The site posed a mixed chemical problem: a loop rich in arginine and lysine lay beside helices carrying both hydrophobic and polar side chains. A binder had to cover nonpolar surface without stranding charged groups away from water. The target came from zinc finger CCCH domain-containing protein 19 (NERD) of Arabidopsis thaliana, and the binder was an antibody Fv. All structures and binding effects described here were computed and would need confirmation by experiment.

Target sequence: SDETMEWASKELLDLVVHMRRGDRSFLPMLEVQTLLLAYIKRYNLRDPRRKSQVICDSRLQNLFGKSHVGHFEMLNLLDSHFLK

Starting design: VH: QVQLVESGGGVVQPGRSLRLSCTASGFTFNDYDMHWVRQAPGKGLEWVAAISFDGRDKMYADSVKGRFTISRDNSKNILFLQMDSLRLEDTAVYYCARDDWAWAFDIWGQGTLVTFSS VL: DIQMTQSPSSVSASVGDRVTITCRASQGIQSWLAWYQQKPGKAPKLLIYDASSLQSGVPSRFSGSGSGSDFTLTISSLQPEDFATYYCQQTDVFPYTFGGGTKVEHK

The predicted pose of the binder on its target:
């Protein structure tokens, strides 16, 4: 409920918890990137026409604030979701 | 039909600069992230730099950071690598490669050679 | 950076032989692994992506397997045109790093 002081934003934790079956333990940026790519592959979110783009589902829209994101763009956006 | 052609390689002196070009044809260039990969004579492949489809995001290998600049002109379908402060260890064939969205580099150019005179 | 360790560094083989090349990542990369073939004086050519998916136009004698950190490229029956150097590459996180290569040469 009021767990805004965790290591990551609510949106990033939602992704992490989903992919790790409830585990919300800290993950370094490299591991989060791996997890994000696994998510995109699992739900087939690559844009088949624009090979640089991801078509965001509702979870990624909450995380990135966009309906489409570039590969490098989403990696840059991840940084702001890590809370210190 | 789908083709990448590198140019601009040559023989230079250490400390000098060189600009490589990669001309793309047969596909929608600005739909793809692009990369430079190099290969020293008799050695393996080394990733050098990447640039996003719109040119806004760039990444570099540590060995070239601060010396190399990747860029692209989407109106002309050209990828560039500006190489400053060249060192002997930069001797390589330089390839441009098309990124099929984190799966693989599915199209490569034939490469352009950068070497040094003493 | 993720280190990719490829073995063996070279293989002496004959036409018709089964050839197996391995690649190990320094951390889990799931299935984000590609295999390339390179002949002398030529650019690399993509063979396998996503660890096991065959690129269009690549003969079915090439196959990839593995996930996590251990991956294998197999050539089921070596042909004369398969003498070349093979590289793995992880595409999970930047920088996309390559293995050191495996040269498959005529015995």
């Amino acid at each position: 409920s009021d767990e805004t002081m965790e290591w990551a934003s609510k949106e990033l934790l939602d992704l992490v918890v989903h992919m790790r079956r409830g585990d919300r333990s800290f993950l370094p940026m490299l591991e989060v990137q791996t997890l994000l790519l696994a998510y995109i592959k699992r739900y087939n979110l690559r844009d088949p026409r624009r090979k640089s783009q991801v078509i965001c589902d509702s979870r990624l829209q909450n995380l990135f604030g966009k309906s489409h994101v570039g590969h490098f763009e989403m990696l840059n956006l991840l940084d702001s979701h890590f809370l210190k | 039909q789908v083709q990448l052609v590198e140019s601009g390689g040559g023989v230079v002196q250490p400390g000098r600069s060189l600009r490589l070009s990669c001309t793309a044809s047969g596909f929608t260039f600005n739909d793809y992230d692009m990369h430079w990969v190099r290969q020293a004579p008799g050695k393996g492949l080394e990733w050098v730099a990447a640039i996003s489809f719109d040119g806004r995001d760039k990444m570099y290998a540590d060995s070239v950071k601060g010396r190399f600049t990747i860029s692209r002109d989407n109106s002309k379908n050209i990828l560039f690598l500006q190489m400053d402060s060249l060192r002997l260890e930069d001797t390589a064939v330089y390839y441009c490669a098309r990124d099929d969205w984190a799966w693989a580099f599915d199209i490569w150019g034939q490469g352009t050679l950068v070497t040094f005179s003493s | 950076d993720i280190q990719m360790t490829q073995s063996p560094s070279s293989v002496s083989a004959s036409v018709g032989d089964r050839v197996t090349i391995t690649c190990r990542a320094s951390q889990g990369i799931q299935s984000w692994l590609a295999w390339y073939q390179q002949k002398p004086g030529k650019a690399p050519k993509l063979l396998i992506y996503d660890a096991s998916s065959l690129q269009s136009g690549v003969p079915s004698r090439f196959s990839g397997s593995g996930s996590g950190s251990d991956f294998t490229l197999t050539i089921s029956s070596l042909q004369p045109e398969d003498f070349a150097t093979y590289y793995c590459q992880q595409t999970d996180v930047f920088p996309y790093t390559f293995g050191g290569g495996t040269k498959v040469e005529h015995k």

Binder residues are labelled VH or VL and numbered sequentially along each chain. Each variant was made from, and compared with, the best design so far, called the working design. Initially this was the starting design, which could not be placed reliably on the target.

## Variant 1: VH S52Y

Predicted binding after VH S52Y was worse than that of the starting design. Neither serine nor the bulkier tyrosine at this CDR-H2 position gave a dependable complex, so no contact could explain the decline. Serine was retained.

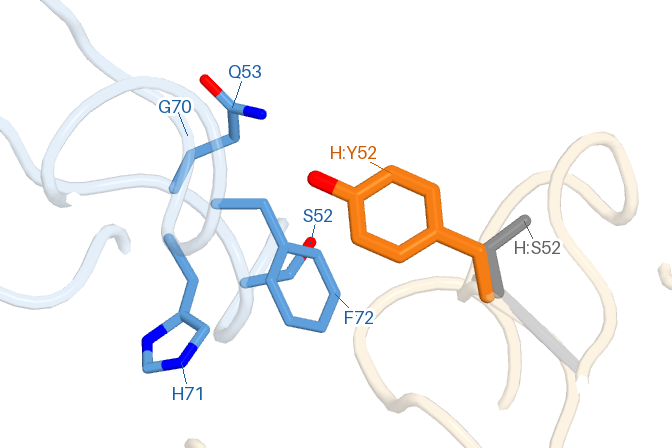
VH S52Y near target S52, Q53 and F72, with the old binder laid onto the new pose, the old side chain in gray, the new one in orange and target residues in blue. The close-ups each come from a single predicted structure, whose polar contacts are dashed; the text counts only contacts that most of the models share.

## Variant 2: VH A102D and VL Q30E

Following VH A102D and VL Q30E, the Fv was predicted to bind less tightly. The mutations added carboxylates to CDR-H3 and CDR-L1, but the binding mode remained unresolved. Extra negative charge alone was apparently insufficient, despite the basic site, and both were dropped.

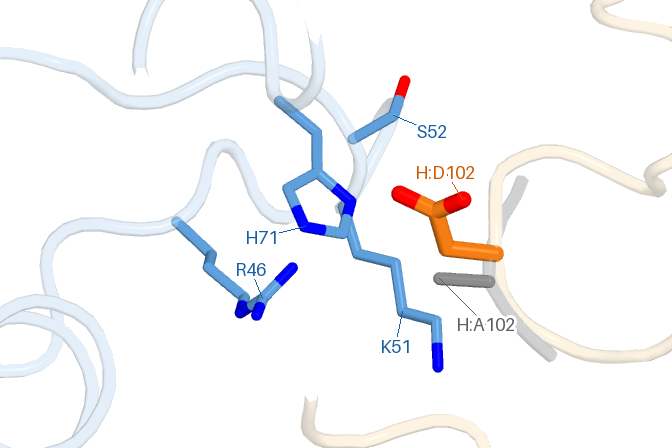
VH A102D near target R46, K51, S52 and H71, with the old binder laid onto the new pose.

## Variant 3: VH I51F and VL Q30H

With VH I51F and VL Q30H, the complex was expected to form less readily. The new rings in CDR-H2 and CDR-L1 left the orientation of the Fv uncertain, so the loss had no structural explanation. The starting sequence remained the working design.

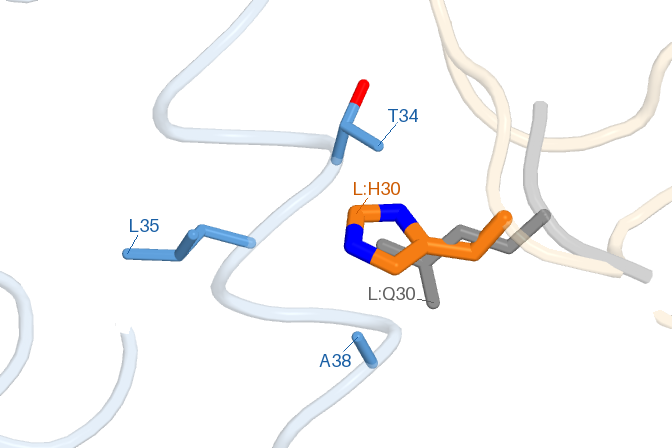
VL Q30H near target T34, L35 and A38.

## Variant 4: VH F53Y and VL Q30Y

Computed binding after VH F53Y and VL Q30Y was better than that of the working design, and a defined interface emerged. In CDR-H2, VH Y53 rested against target S52 and Q53 and hydrogen bonded to the latter. In CDR-L1, VL Y30 lay against T34 and A38 of a target helix.

Tyrosine offers both a broad ring for packing and a hydroxyl that phenylalanine lacks, which plausibly suited these partly polar surfaces. The two contributions could not be separated, and both mutations were carried forward.

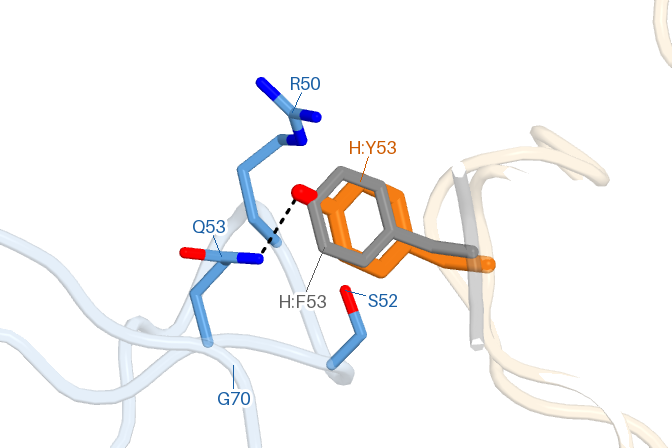
VH F53Y near target R50, S52, Q53 and G70.

## Variant 5: VH W103D

Following VH W103D, the Fv was predicted to bind far more tightly. The CDR-H3 tryptophan had leaned on target R46, whereas aspartate formed a salt bridge with it. Other contacts appeared along the same target loop: VH D100 paired with K51, the VH D31 backbone hydrogen bonded to target S52, and VH D33 packed against that serine.

A small anion probably complemented the arginine better than a bulky indole, and may have let the basic loop settle closer to VH. The mutation joined the working design.

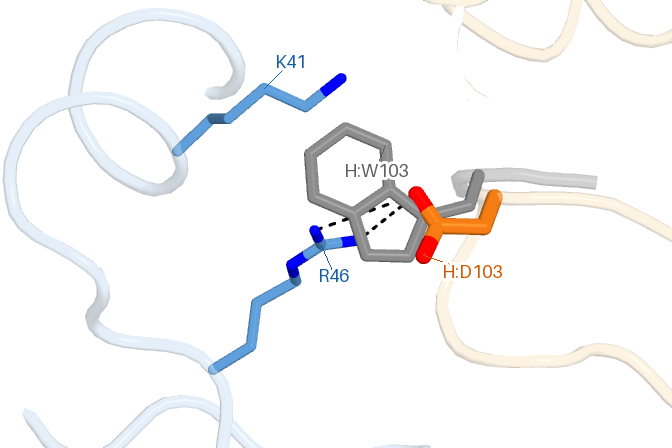
VH W103D near target K41 and R46.

## Variant 6: VH D99P

With VH D99P, the complex was expected to form far less readily. This CDR-H3 aspartate had only grazed target K51 and F72, yet its replacement left no well-defined binding mode. Such marginal contacts did not explain the loss. Proline restricts the backbone and removes an amide hydrogen, so it may have distorted the loop that presented VH D100 and W101. Aspartate was kept.

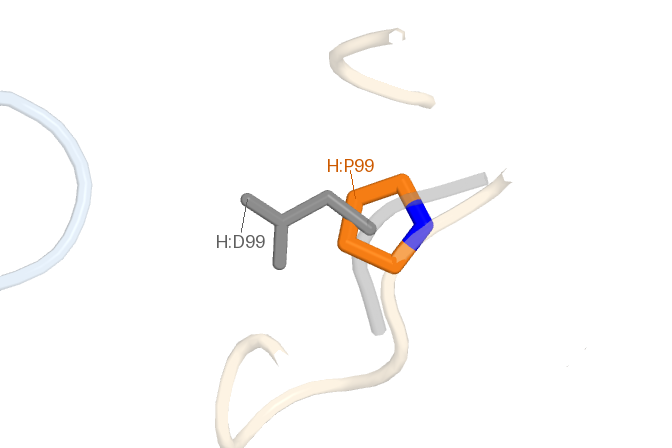
VH D99P, with the old binder laid onto the new pose and no target residue close enough to be drawn.

## Variant 7: VH D100S and VH W101D

Predicted binding after VH D100S and VH W101D was far worse than that of the working design, and the Fv could no longer be placed reliably. VH D100 had formed the salt bridge to target K51. VH W101 had nestled among target L37, I40, R46, V54, H71 and the stretch from K51 to Q53. Its backbone had hydrogen bonded to target R46 and the K51 backbone, and its side chain to the Q53 backbone.

Serine lacks the charge for an ion pair, and aspartate was unlikely to fill a partly hydrophobic pocket. Either mutation could have driven the loss, and neither was kept.

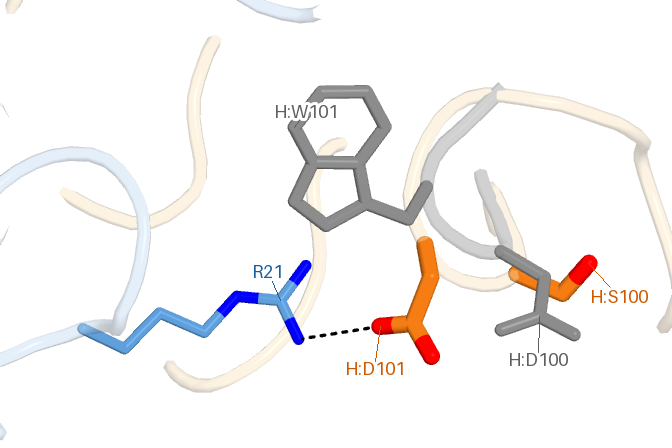
VH D100S and VH W101D with target R21, the old binder laid onto the new pose.

## Variant 8: VH M59A

Following VH M59A, the Fv was predicted to bind less tightly. Alanine at this CDR-H2 position still touched target F72, as methionine had. However, VH D33 lost its packing against target S52 and F72, and VL Q27 lost a hydrogen bond to target T34. The longer side chain probably covered the phenyl ring better and steadied the surrounding interface, and the working design retained it.

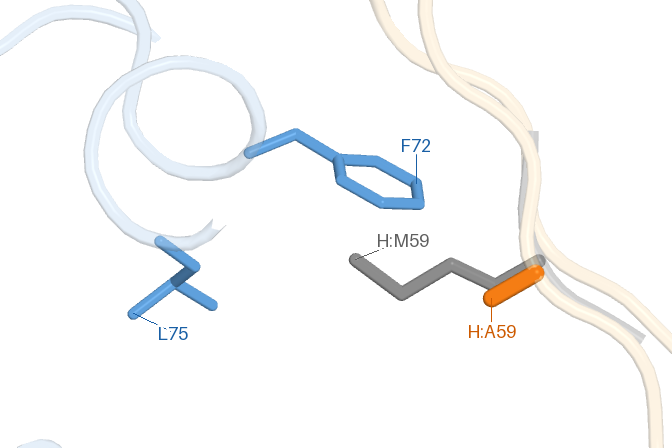
VH M59A near target F72 and L75.

## Variant 9: VH D31Q

With VH D31Q, the complex was expected to form far less readily. The CDR-H1 aspartate had packed against target R50 and formed a salt bridge with it, while its backbone hydrogen bonded to target K51 and S52. No trustworthy arrangement remained with glutamine. Being neutral and longer, it could not preserve the ion pair and may also have disturbed the backbone pairing. The mutation was discarded.

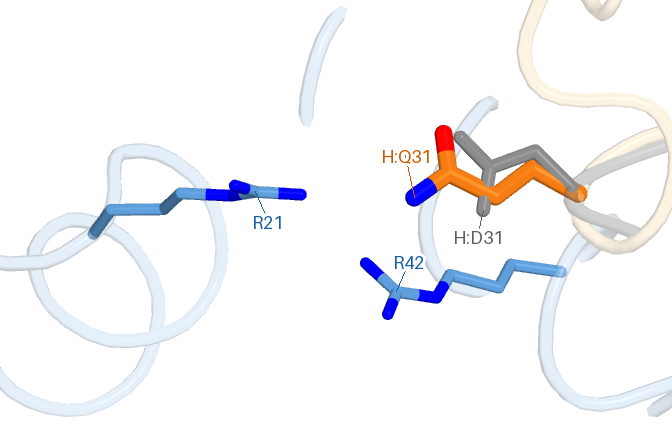
VH D31Q with target R21 and R42, the old binder laid onto the new pose.

## Variant 10: VH M59Y and VL D92N

Modelled binding after VH M59Y and VL D92N was better than that of the working design. VH Y59 preserved the packing against target F72 and added hydrogen bonds to that residue's backbone and to target N76. In CDR-L3, VL N92 touched and hydrogen bonded to target T34, as aspartate had. Elsewhere, the VH N30 backbone gained a hydrogen bond to target R50 and VH D57 met target E73, while VL Q27 lost its bond to target T34.

A large side chain with a polar tip plausibly suited VH position 59, although its effect was not isolated from the removal of charge in VL. Both mutations were carried forward.

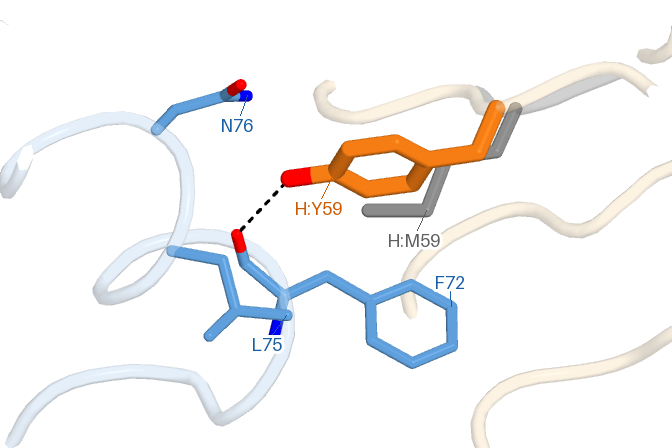
VH M59Y near target F72, L75 and N76.

## Variant 11: VH I51W

Following VH I51W, the Fv was predicted to bind less tightly. Both side chains made only glancing contact with target F72, so the effect was probably indirect. Target R50 lost its salt bridge to VH D31 and its hydrogen bond to the VH N30 backbone. VL Q27 regained its bond to target T34 and VL V93 reached target Q33, evidently without compensating. The added bulk in CDR-H2 may have displaced neighbouring CDR-H1, and isoleucine was kept.

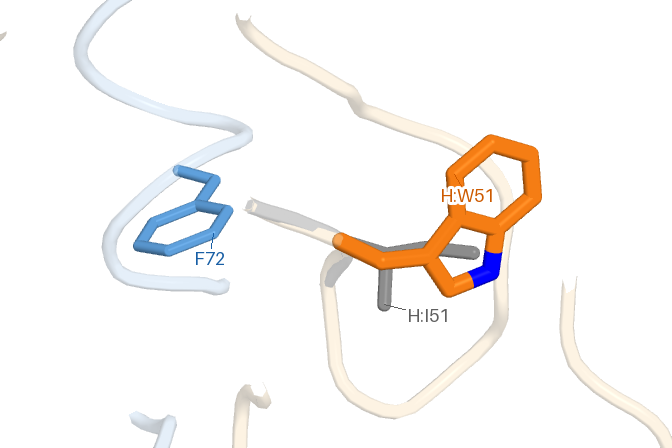
VH I51W near target F72.

## Variant 12: VH D33E and VL N92D

With VH D33E and VL N92D, the complex was expected to form far less readily, and its geometry became uncertain. VH D33 in CDR-H1 had fitted against target S52 and F72, where an extra methylene may have caused crowding. The VL mutation restored an aspartate that had earlier engaged target T34 within a defined interface. That cast suspicion on the glutamate, but it was not tested alone. Neither mutation was retained.

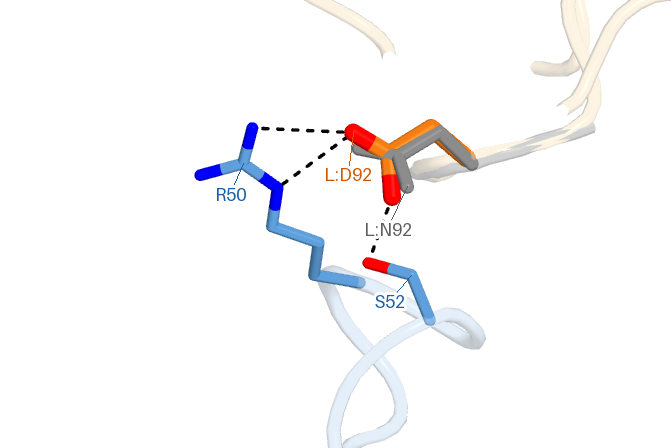
VL N92D with target R50 and S52, the old binder laid onto the new pose.

## Variant 13: VH D33M and VL D50W

Computed binding after VH D33M and VL D50W was far worse than that of the working design, with no settled orientation on the target. Methionine replaced the short, polar side chain beside target S52 and F72, while tryptophan removed the CDR-L2 carboxylate that had paired with target K41. Crowding, lost charge complementarity or both could have been responsible. Both aspartates stayed.

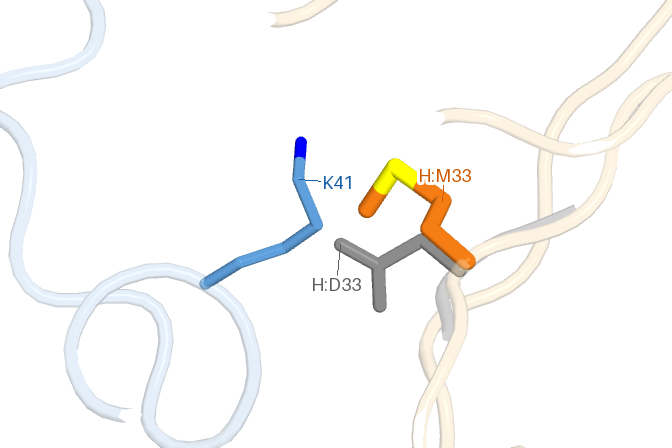
VH D33M with target K41, the old binder laid onto the new pose.

## Variant 14: VH W101Y and VL D50L

Following VH W101Y and VL D50L, the Fv was predicted to bind far less tightly, and no reliable interface remained. Although aromatic, tyrosine may not have matched the indole's fit among target L37, I40, V54 and H71, or its hydrogen bond to the target Q53 backbone. Leucine could not sustain the salt bridge to target K41. The two effects were confounded, and both mutations were dropped.

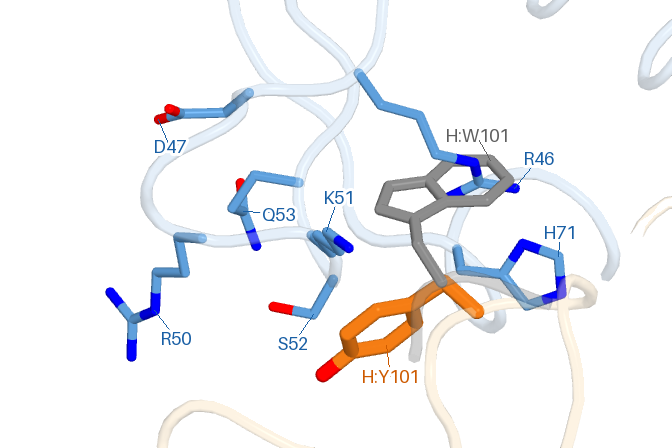
VH W101Y near target R46, K51, S52, Q53 and H71.

## What the predictions favored

Variant 10 was the best design overall, with far better predicted binding than the start and a confidently modelled interface. It carried VH F53Y, M59Y and W103D together with VL Q30Y and D92N.

Final design: VH: QVQLVESGGGVVQPGRSLRLSCTASGFTFNDYDMHWVRQAPGKGLEWVAAISYDGRDKYYADSVKGRFTISRDNSKNILFLQMDSLRLEDTAVYYCARDDWADAFDIWGQGTLVTFSS VL: DIQMTQSPSSVSASVGDRVTITCRASQGIYSWLAWYQQKPGKAPKLLIYDASSLQSGVPSRFSGSGSGSDFTLTISSLQPEDFATYYCQQTNVFPYTFGGGTKVEHK

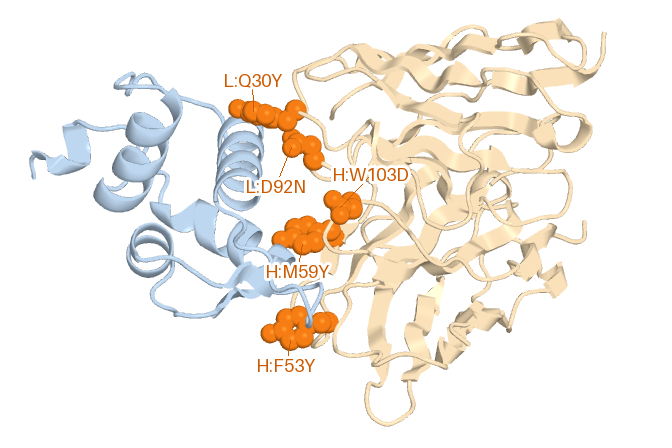
The whole final complex, with the target in pale blue, the binder in pale orange and side chains that differ from the start as orange spheres.

The predictions favored a central tryptophan at VH 101, surrounded by aspartates matched to particular basic residues: VH D31 to target R50, VH D100 to target K51, VH D103 to target R46 and VL D50 to target K41. Single mutations supported the aspartates at VH 31 and 103, whereas the evidence for the other positions came from paired changes.

Around this core, the favored designs placed tyrosines on partly polar surfaces, with VH Y53 at target Q53, VH Y59 at target F72 and N76, and VL Y30 at target T34 and A38. They also kept a short aspartate at VH 33. The predictions argued against adding acidic residues indiscriminately, placing proline at VH 99 or aromatic bulk at VH 51, trimming VH 59 to alanine, and giving up the central tryptophan or its surrounding salt bridges.